Client: The target is a bacterial CdiI immunity protein domain-containing protein: MTPVEIEDLRQFFGAYFHQDWCLDANEPDQIVQQYLSEGRSLKELTRLALLIEKYAELMDDDSALERALFSDLWCYYMPSADGLAAHAWLRHVASLLKATK

The starting antibody Fv, numbered sequentially along each chain, is: VH: QVQLQQSGPGLVKPSQTLSLTCGISGDSISITGVKWNWLRQSPSRGLEWLGRTVLESSWRNDYAVSMKSRITINPDTSRNQFSLQLNSVTPEDTAVYYCARRIYEVKGGTLILEVVWGRGTLVTVSS VL: QSVLTQPPSASGTPGQRVTISCSGSSSNIGREGVNWYQQVPGKPPKLLIYYDSRRPSGVSDRFSGSKSGTSASLAISGLQSEDEADYYCEAADPSIKELVFGGGTKLTVL

Consultant: Every structure and outcome here is computed, so the verdicts reflect predicted interfaces rather than measured affinities.

Client: What does heavy-chain Y104A, in CDR-H3, do?

Consultant: It is predicted to weaken binding greatly, so the starting design remains the running best. Tyr104 lies against target His18, Gln19 and Asp20 and hydrogen-bonds to Asp20. Alanine reaches only His18, suggesting that this target loop needs a larger side chain to cover it.

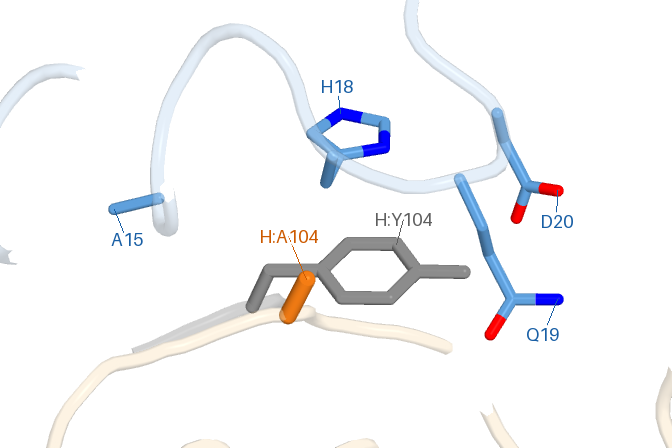
Heavy-chain Y104A beside target His18, Gln19 and Asp20, with the old side chain gray, the new one orange and target residues blue. Dashes in these pictures mark polar contacts in a single prediction; some don't hold up in repeat predictions, and the text doesn't count them.

Client: And light-chain E98L, in CDR-L3?

Consultant: That underperforms in silico and is dropped. Glutamate and leucine both merely graze target Leu23, so the added hydrophobicity brings no new packing. The contacts don't explain the loss.

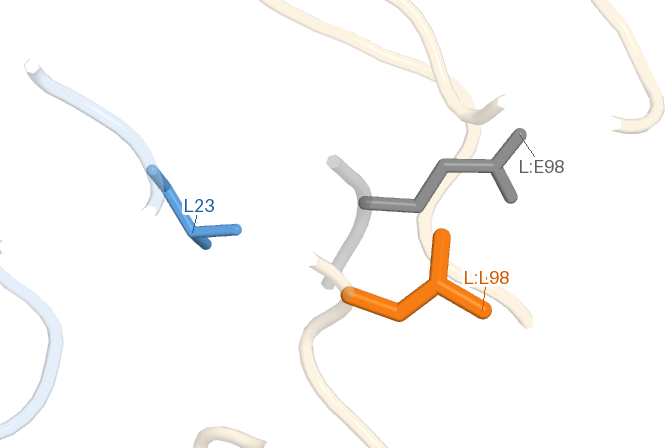
Light-chain E98L near target Leu23.

Client: What about heavy-chain G33R in CDR-H1 together with heavy-chain T110G in CDR-H3?

Consultant: The pair is predicted to strengthen binding and becomes the running best. Gly33 hardly reaches target Glu38, whereas the long arginine rests against target Tyr16. Position 110 only skims target Trp74 either way, and heavy-chain Val106 gains packing on target Gly14. The added packing may help, but neither mutation can be credited alone.

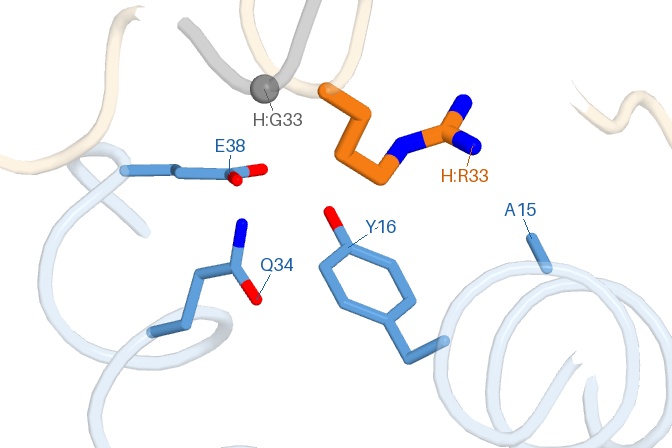
Heavy-chain G33R with target Ala15, Tyr16, Gln34 and Glu38.

Client: How does heavy-chain Y104E fare?

Consultant: It is expected to be a weaker binder than the running best, and is not kept. Glutamate still meets target His18 but loses tyrosine's packing and hydrogen bonds with target Gln19 and Asp20. It also puts a negative charge near Asp20, so repulsion probably compounds the missing ring.

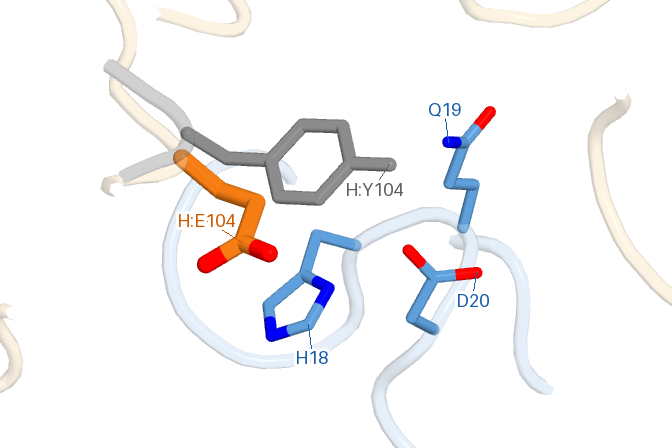
Heavy-chain Y104E beside target His18, Gln19 and Asp20.

Client: What happens with the framework mutation light-chain Y50K?

Consultant: Predicted binding is about the same, so Tyr50 stays. Both side chains only brush target Gln19. Nearby, Gln19 loses packing with heavy-chain Tyr104 and a backbone hydrogen bond from light-chain Gly33, while heavy-chain Arg33 gains one to the backbone of target Ala15, with no evident net effect.

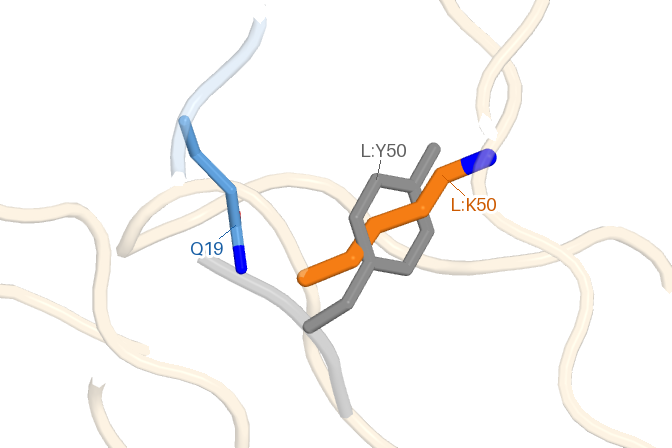
Light-chain Y50K near target Gln19.

Client: Suppose the step combines heavy-chain K35R in CDR-H1 and heavy-chain E56N in CDR-H2.

Consultant: Together they underperform in silico, and neither is retained. Arginine preserves lysine's salt bridge to target Asp24 and adds a hydrogen bond to target His18. Asparagine keeps glutamate's packing on target Gln34 and hydrogen-bonds to it too. These apparent gains leave the decline unexplained, and either mutation could be responsible.

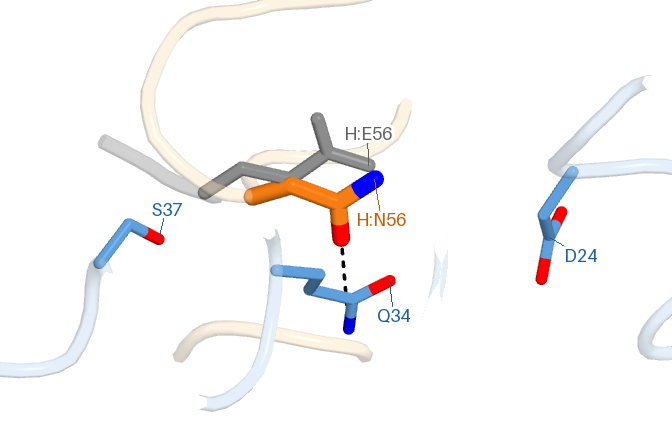
Heavy-chain E56N with target Asp24, Gln34 and Ser37.

Client: And heavy-chain R60S, in CDR-H2?

Consultant: Weaker binding is predicted, so Arg60 remains. Arginine donates a hydrogen bond to the backbone of target Asp24, while the short serine makes no lasting contact. Heavy-chain Arg52 also loses its salt bridge to Asp24 and its packing on target Leu23, which suggests the two arginines hold this patch together.

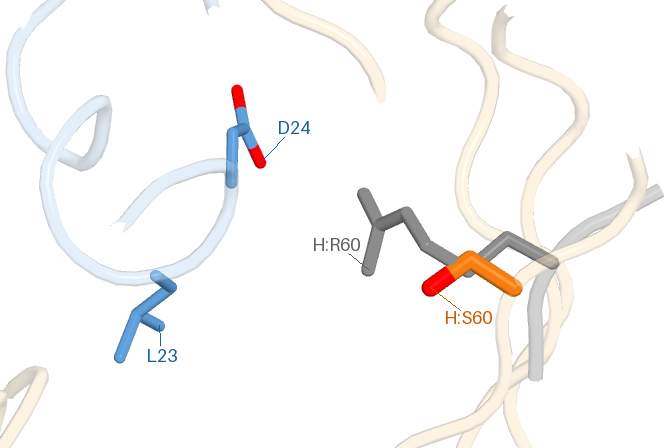
Heavy-chain R60S beside target Leu23 and Asp24.

Client: What does heavy-chain L111G do in CDR-H3?

Consultant: It performs about equally in silico, and the running best stands. Leucine sits against the rings of target Trp74 and Tyr76, whereas glycine scarcely meets Trp74. That hydrophobic contact looks useful but appears dispensable here.

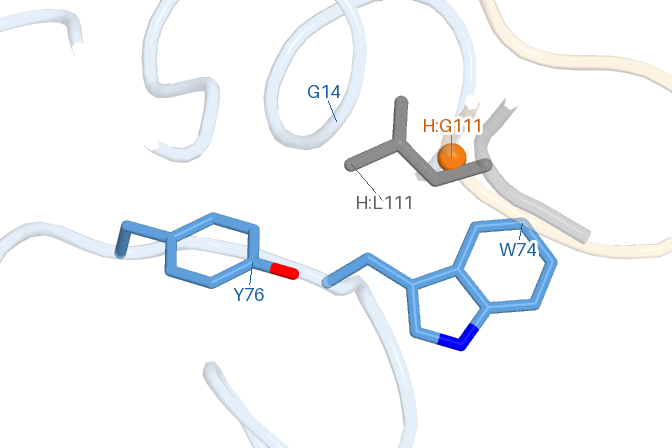
Heavy-chain L111G with target Gly14, Trp74 and Tyr76.

Client: How about heavy-chain S57G, in CDR-H2?

Consultant: No real change in binding is expected, so it is set aside. Serine grazes target Ser37, and glycine grazes Ser37 and Glu38. Neighboring heavy-chain Glu56 gains a backbone hydrogen bond to Ser37 but also approaches the like charge of target Asp24, and those effects may cancel.

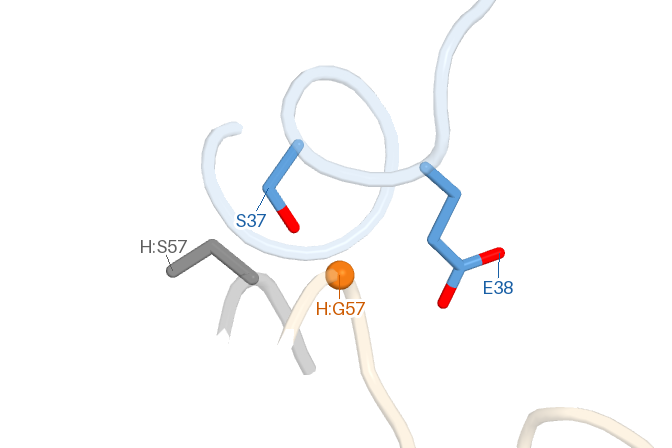
Heavy-chain S57G near target Ser37 and Glu38.

Client: What is the result of heavy-chain Y104F?

Consultant: It is expected to bind about as well as the running best, which keeps tyrosine. Without the hydroxyl, the hydrogen bonds to target Gln19 and Asp20 disappear, but phenylalanine still covers both residues and target His18. Taken with alanine and glutamate, this points to the aromatic ring as the important feature.

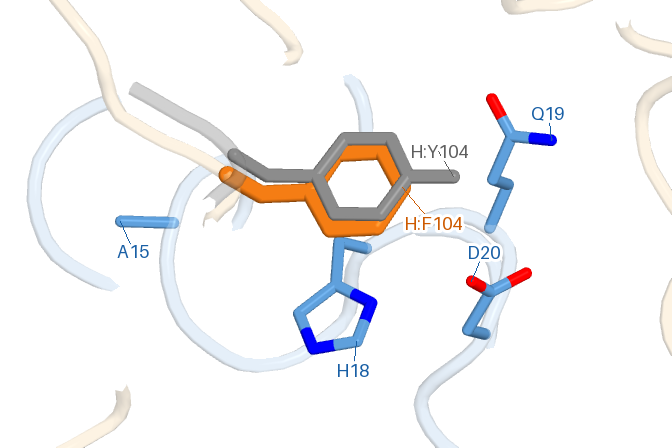
Heavy-chain Y104F with target Ala15, His18, Gln19 and Asp20.

Client: And heavy-chain E56S with heavy-chain V106H, in CDR-H2 and CDR-H3?

Consultant: This design is expected to be a much weaker binder and is discarded. Val106 nestles among target Arg10, Gln11, Gly14, Ala15 and Trp74, with a backbone hydrogen bond to Gln11. Histidine retains only the Gln11 packing, and otherwise contacts and hydrogen-bonds to target Glu7. At position 56, packing shifts from target Gln34 to Glu38. A larger, polar ring plausibly fits poorly where valine lies along the helix, though the step cannot separate the two mutations.

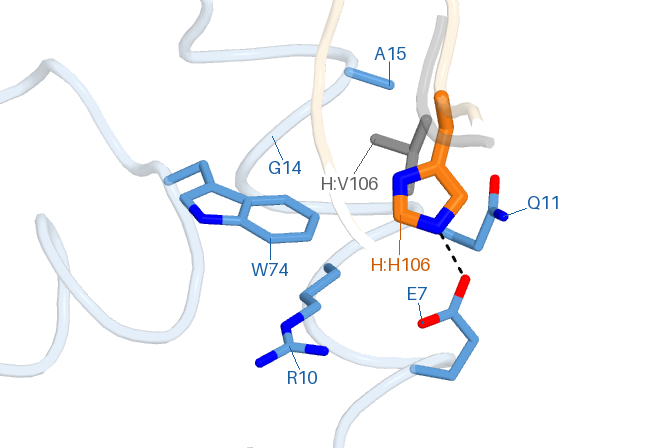
Heavy-chain V106H with target Glu7, Arg10, Gln11, Gly14, Ala15 and Trp74.

Client: What about light-chain V34R, in CDR-L1?

Consultant: It outperforms the running best in silico and takes its place. Valine only skims target Gln19 and arginine has no persistent target contact, so the benefit is probably indirect. Light-chain Arg31 gains packing on target Met78, and heavy-chain Arg33 contacts target Glu38 and hydrogen-bonds to the target's Ala15 backbone. A few other contacts fade, including light-chain Ala92 on target Leu23. Extra positive charge may also suit this acidic target.

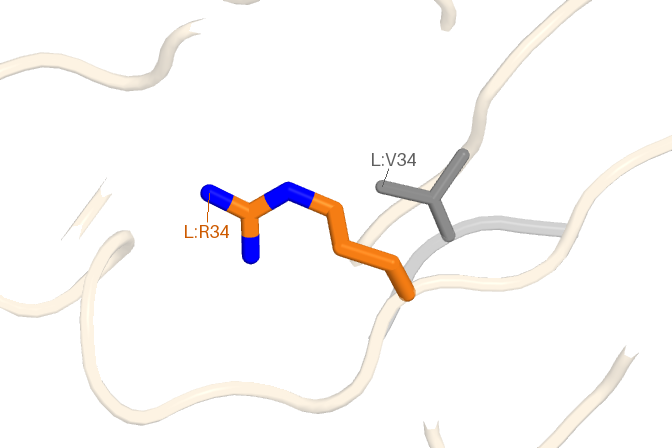
Light-chain V34R, with no target residue close enough to be drawn.

Client: How does light-chain E32Q do in the same loop?

Consultant: The prediction is essentially level, so Glu32 stays. Glutamate lightly touches target Gln19 and Tyr76, while glutamine's amide hydrogen-bonds to the Gln19 backbone. Heavy-chain Arg33 meanwhile loses packing on target Ala15, and the new bond brings no overall gain.

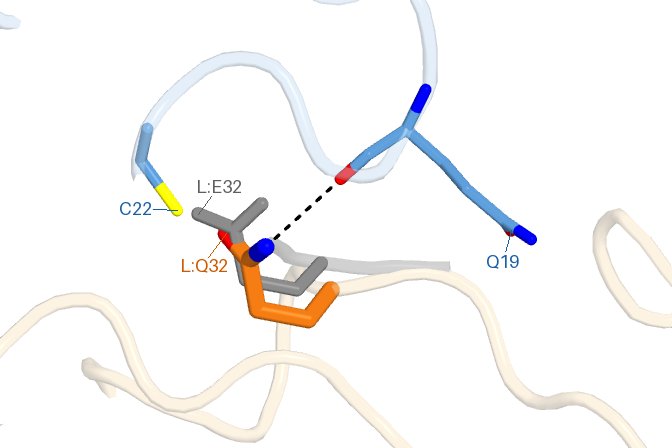
Light-chain E32Q beside target Gln19 and Cys22.

Client: And light-chain P94R, in CDR-L3?

Consultant: It is predicted to leave binding about unchanged and is not adopted. Arginine rests on target Cys22 just as proline does, and light-chain Ala92 regains target Leu23. The new charge finds no salt bridge, so simple packing seems sufficient here.

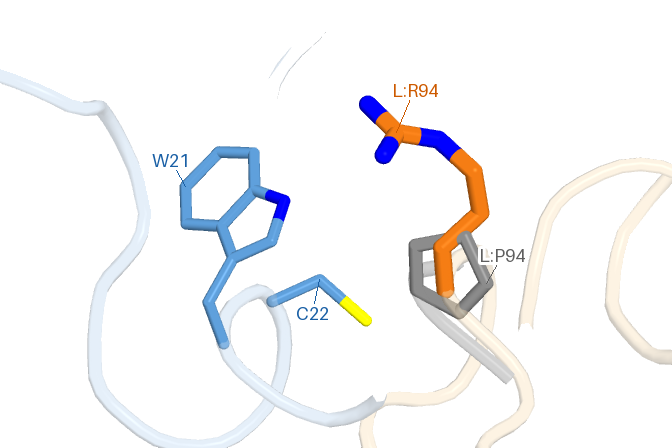
Light-chain P94R beside target Trp21 and Cys22.

Client: What if heavy-chain G108S, in CDR-H3, accompanies light-chain P94R?

Consultant: The pair also matches the running best in silico, and neither mutation is carried forward. Position 108 has no stable target contact as glycine or serine, and light-chain Arg94 again takes over proline's packing on target Cys22. Since P94R alone is neutral, the serine appears to add little.

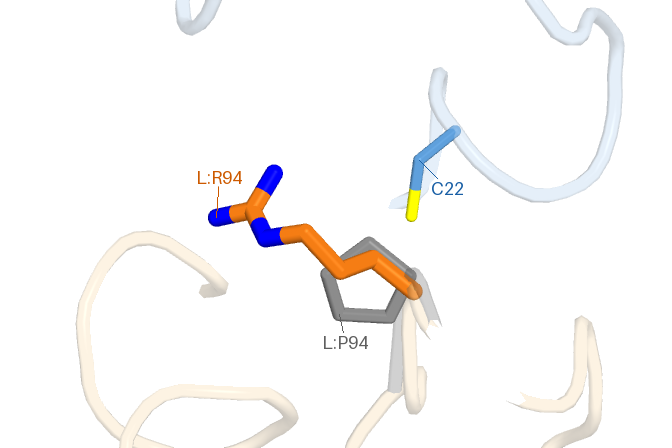
Light-chain P94R next to target Cys22.

Client: What does heavy-chain R102Y do in CDR-H3?

Consultant: This is expected to be a stronger binder, and it becomes the running best. Arg102 forms a salt bridge with target Asp20, whereas tyrosine makes no consistent target contact. Heavy-chain Tyr104 also loses its hold on target Gln19, and light-chain Glu90 ends up near the like charge of Asp20. The contacts don't account for the gain, but they show that a modelled salt bridge need not be worth preserving.

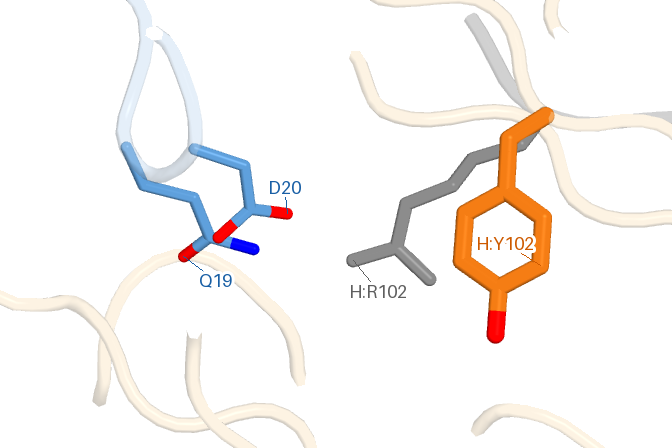
Heavy-chain R102Y with target Gln19 and Asp20.

Client: How about light-chain E32S?

Consultant: Predicted binding hardly moves, so the running best is unchanged. Glutamate brushes target Gln19, and serine brushes Gln19 and Tyr76. Light-chain Glu90 no longer sits close to target Asp20, and light-chain Lys97 gains a hydrogen bond to the target's Ala25 backbone, without apparent benefit. As with glutamine, position 32 seems tolerant.

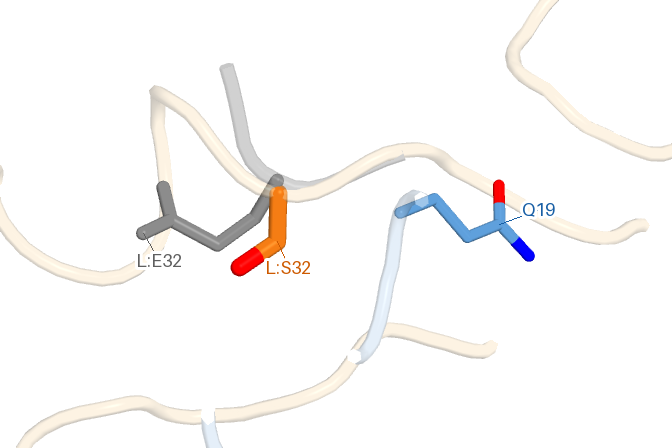
Light-chain E32S near target Gln19.

Client: And light-chain R31Y, in CDR-L1?

Consultant: That is predicted to weaken binding, so Arg31 is kept. Arginine stretches across target Phe70, Tyr76 and Met78, while tyrosine contacts only Met78. Heavy-chain Tyr104 recovers its contacts with target Gln19, but evidently not enough to compensate. A long, flexible, positive side chain seems to fit this aromatic patch better than a rigid ring.

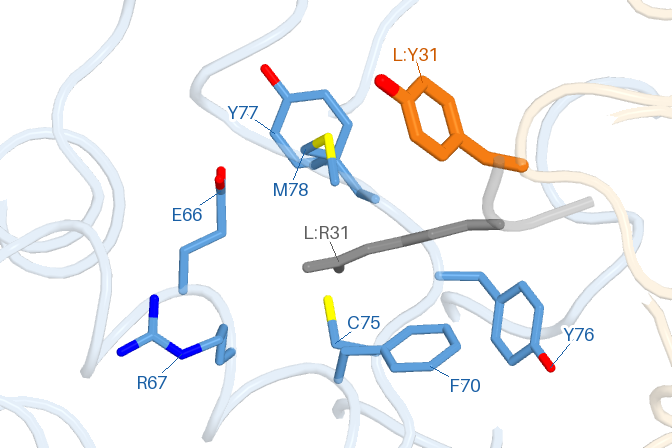
Light-chain R31Y with target Glu66, Arg67, Phe70, Cys75, Tyr76, Tyr77 and Met78.

Client: Which design is best overall?

Consultant: The one carrying heavy-chain G33R, T110G and R102Y with light-chain V34R. It is expected to be a far stronger binder than the starting design, and its interface is predicted with confidence.

Its sequence is: VH: QVQLQQSGPGLVKPSQTLSLTCGISGDSISITRVKWNWLRQSPSRGLEWLGRTVLESSWRNDYAVSMKSRITINPDTSRNQFSLQLNSVTPEDTAVYYCARYIYEVKGGGLILEVVWGRGTLVTVSS VL: QSVLTQPPSASGTPGQRVTISCSGSSSNIGREGRNWYQQVPGKPPKLLIYYDSRRPSGVSDRFSGSKSGTSASLAISGLQSEDEADYYCEAADPSIKELVFGGGTKLTVL

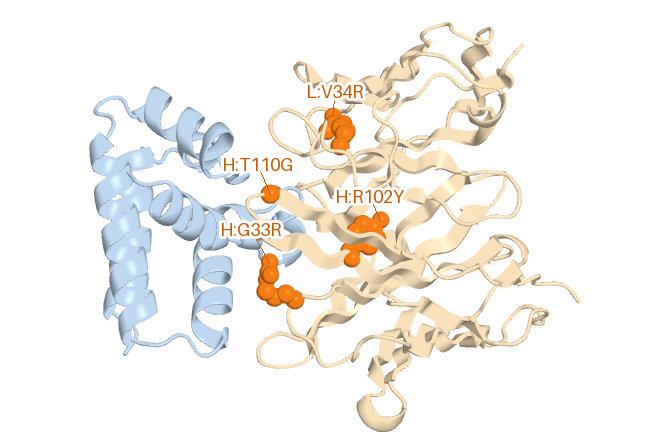
The whole final complex, with the target pale blue, the binder pale orange and side chains that differ from the start as orange spheres.

Client: So what does this target want from a binder?

Consultant: The predictions favor an aromatic ring at heavy-chain 104, covering the target loop from His18 to Asp20, with the hydroxyl optional. They favor positive hydrogen-bond donors around target Leu23 and Asp24, where heavy-chain Lys35, Arg52 and Arg60 gather, and light-chain Arg31 across target Phe70, Tyr76 and Met78. Compact, hydrophobic heavy-chain Val106 by target Gly14 and Trp74, and long heavy-chain Arg33 by target Tyr16, also look valuable, though that evidence comes from paired mutations. Light-chain Arg34 and heavy-chain Tyr102 appear to help indirectly.

The predictions disfavor alanine or an acid at heavy-chain 104, serine at heavy-chain 60, tyrosine at light-chain 31 and leucine at light-chain 98, as well as the heavy-chain pairs K35R with E56N and E56S with V106H. Heavy-chain 57 and 111 and light-chain 32, 50 and 94 tolerate the substitutions tried. Across these steps, broad packing at the key positions seems a better guide to predicted binding than an extra hydrogen bond.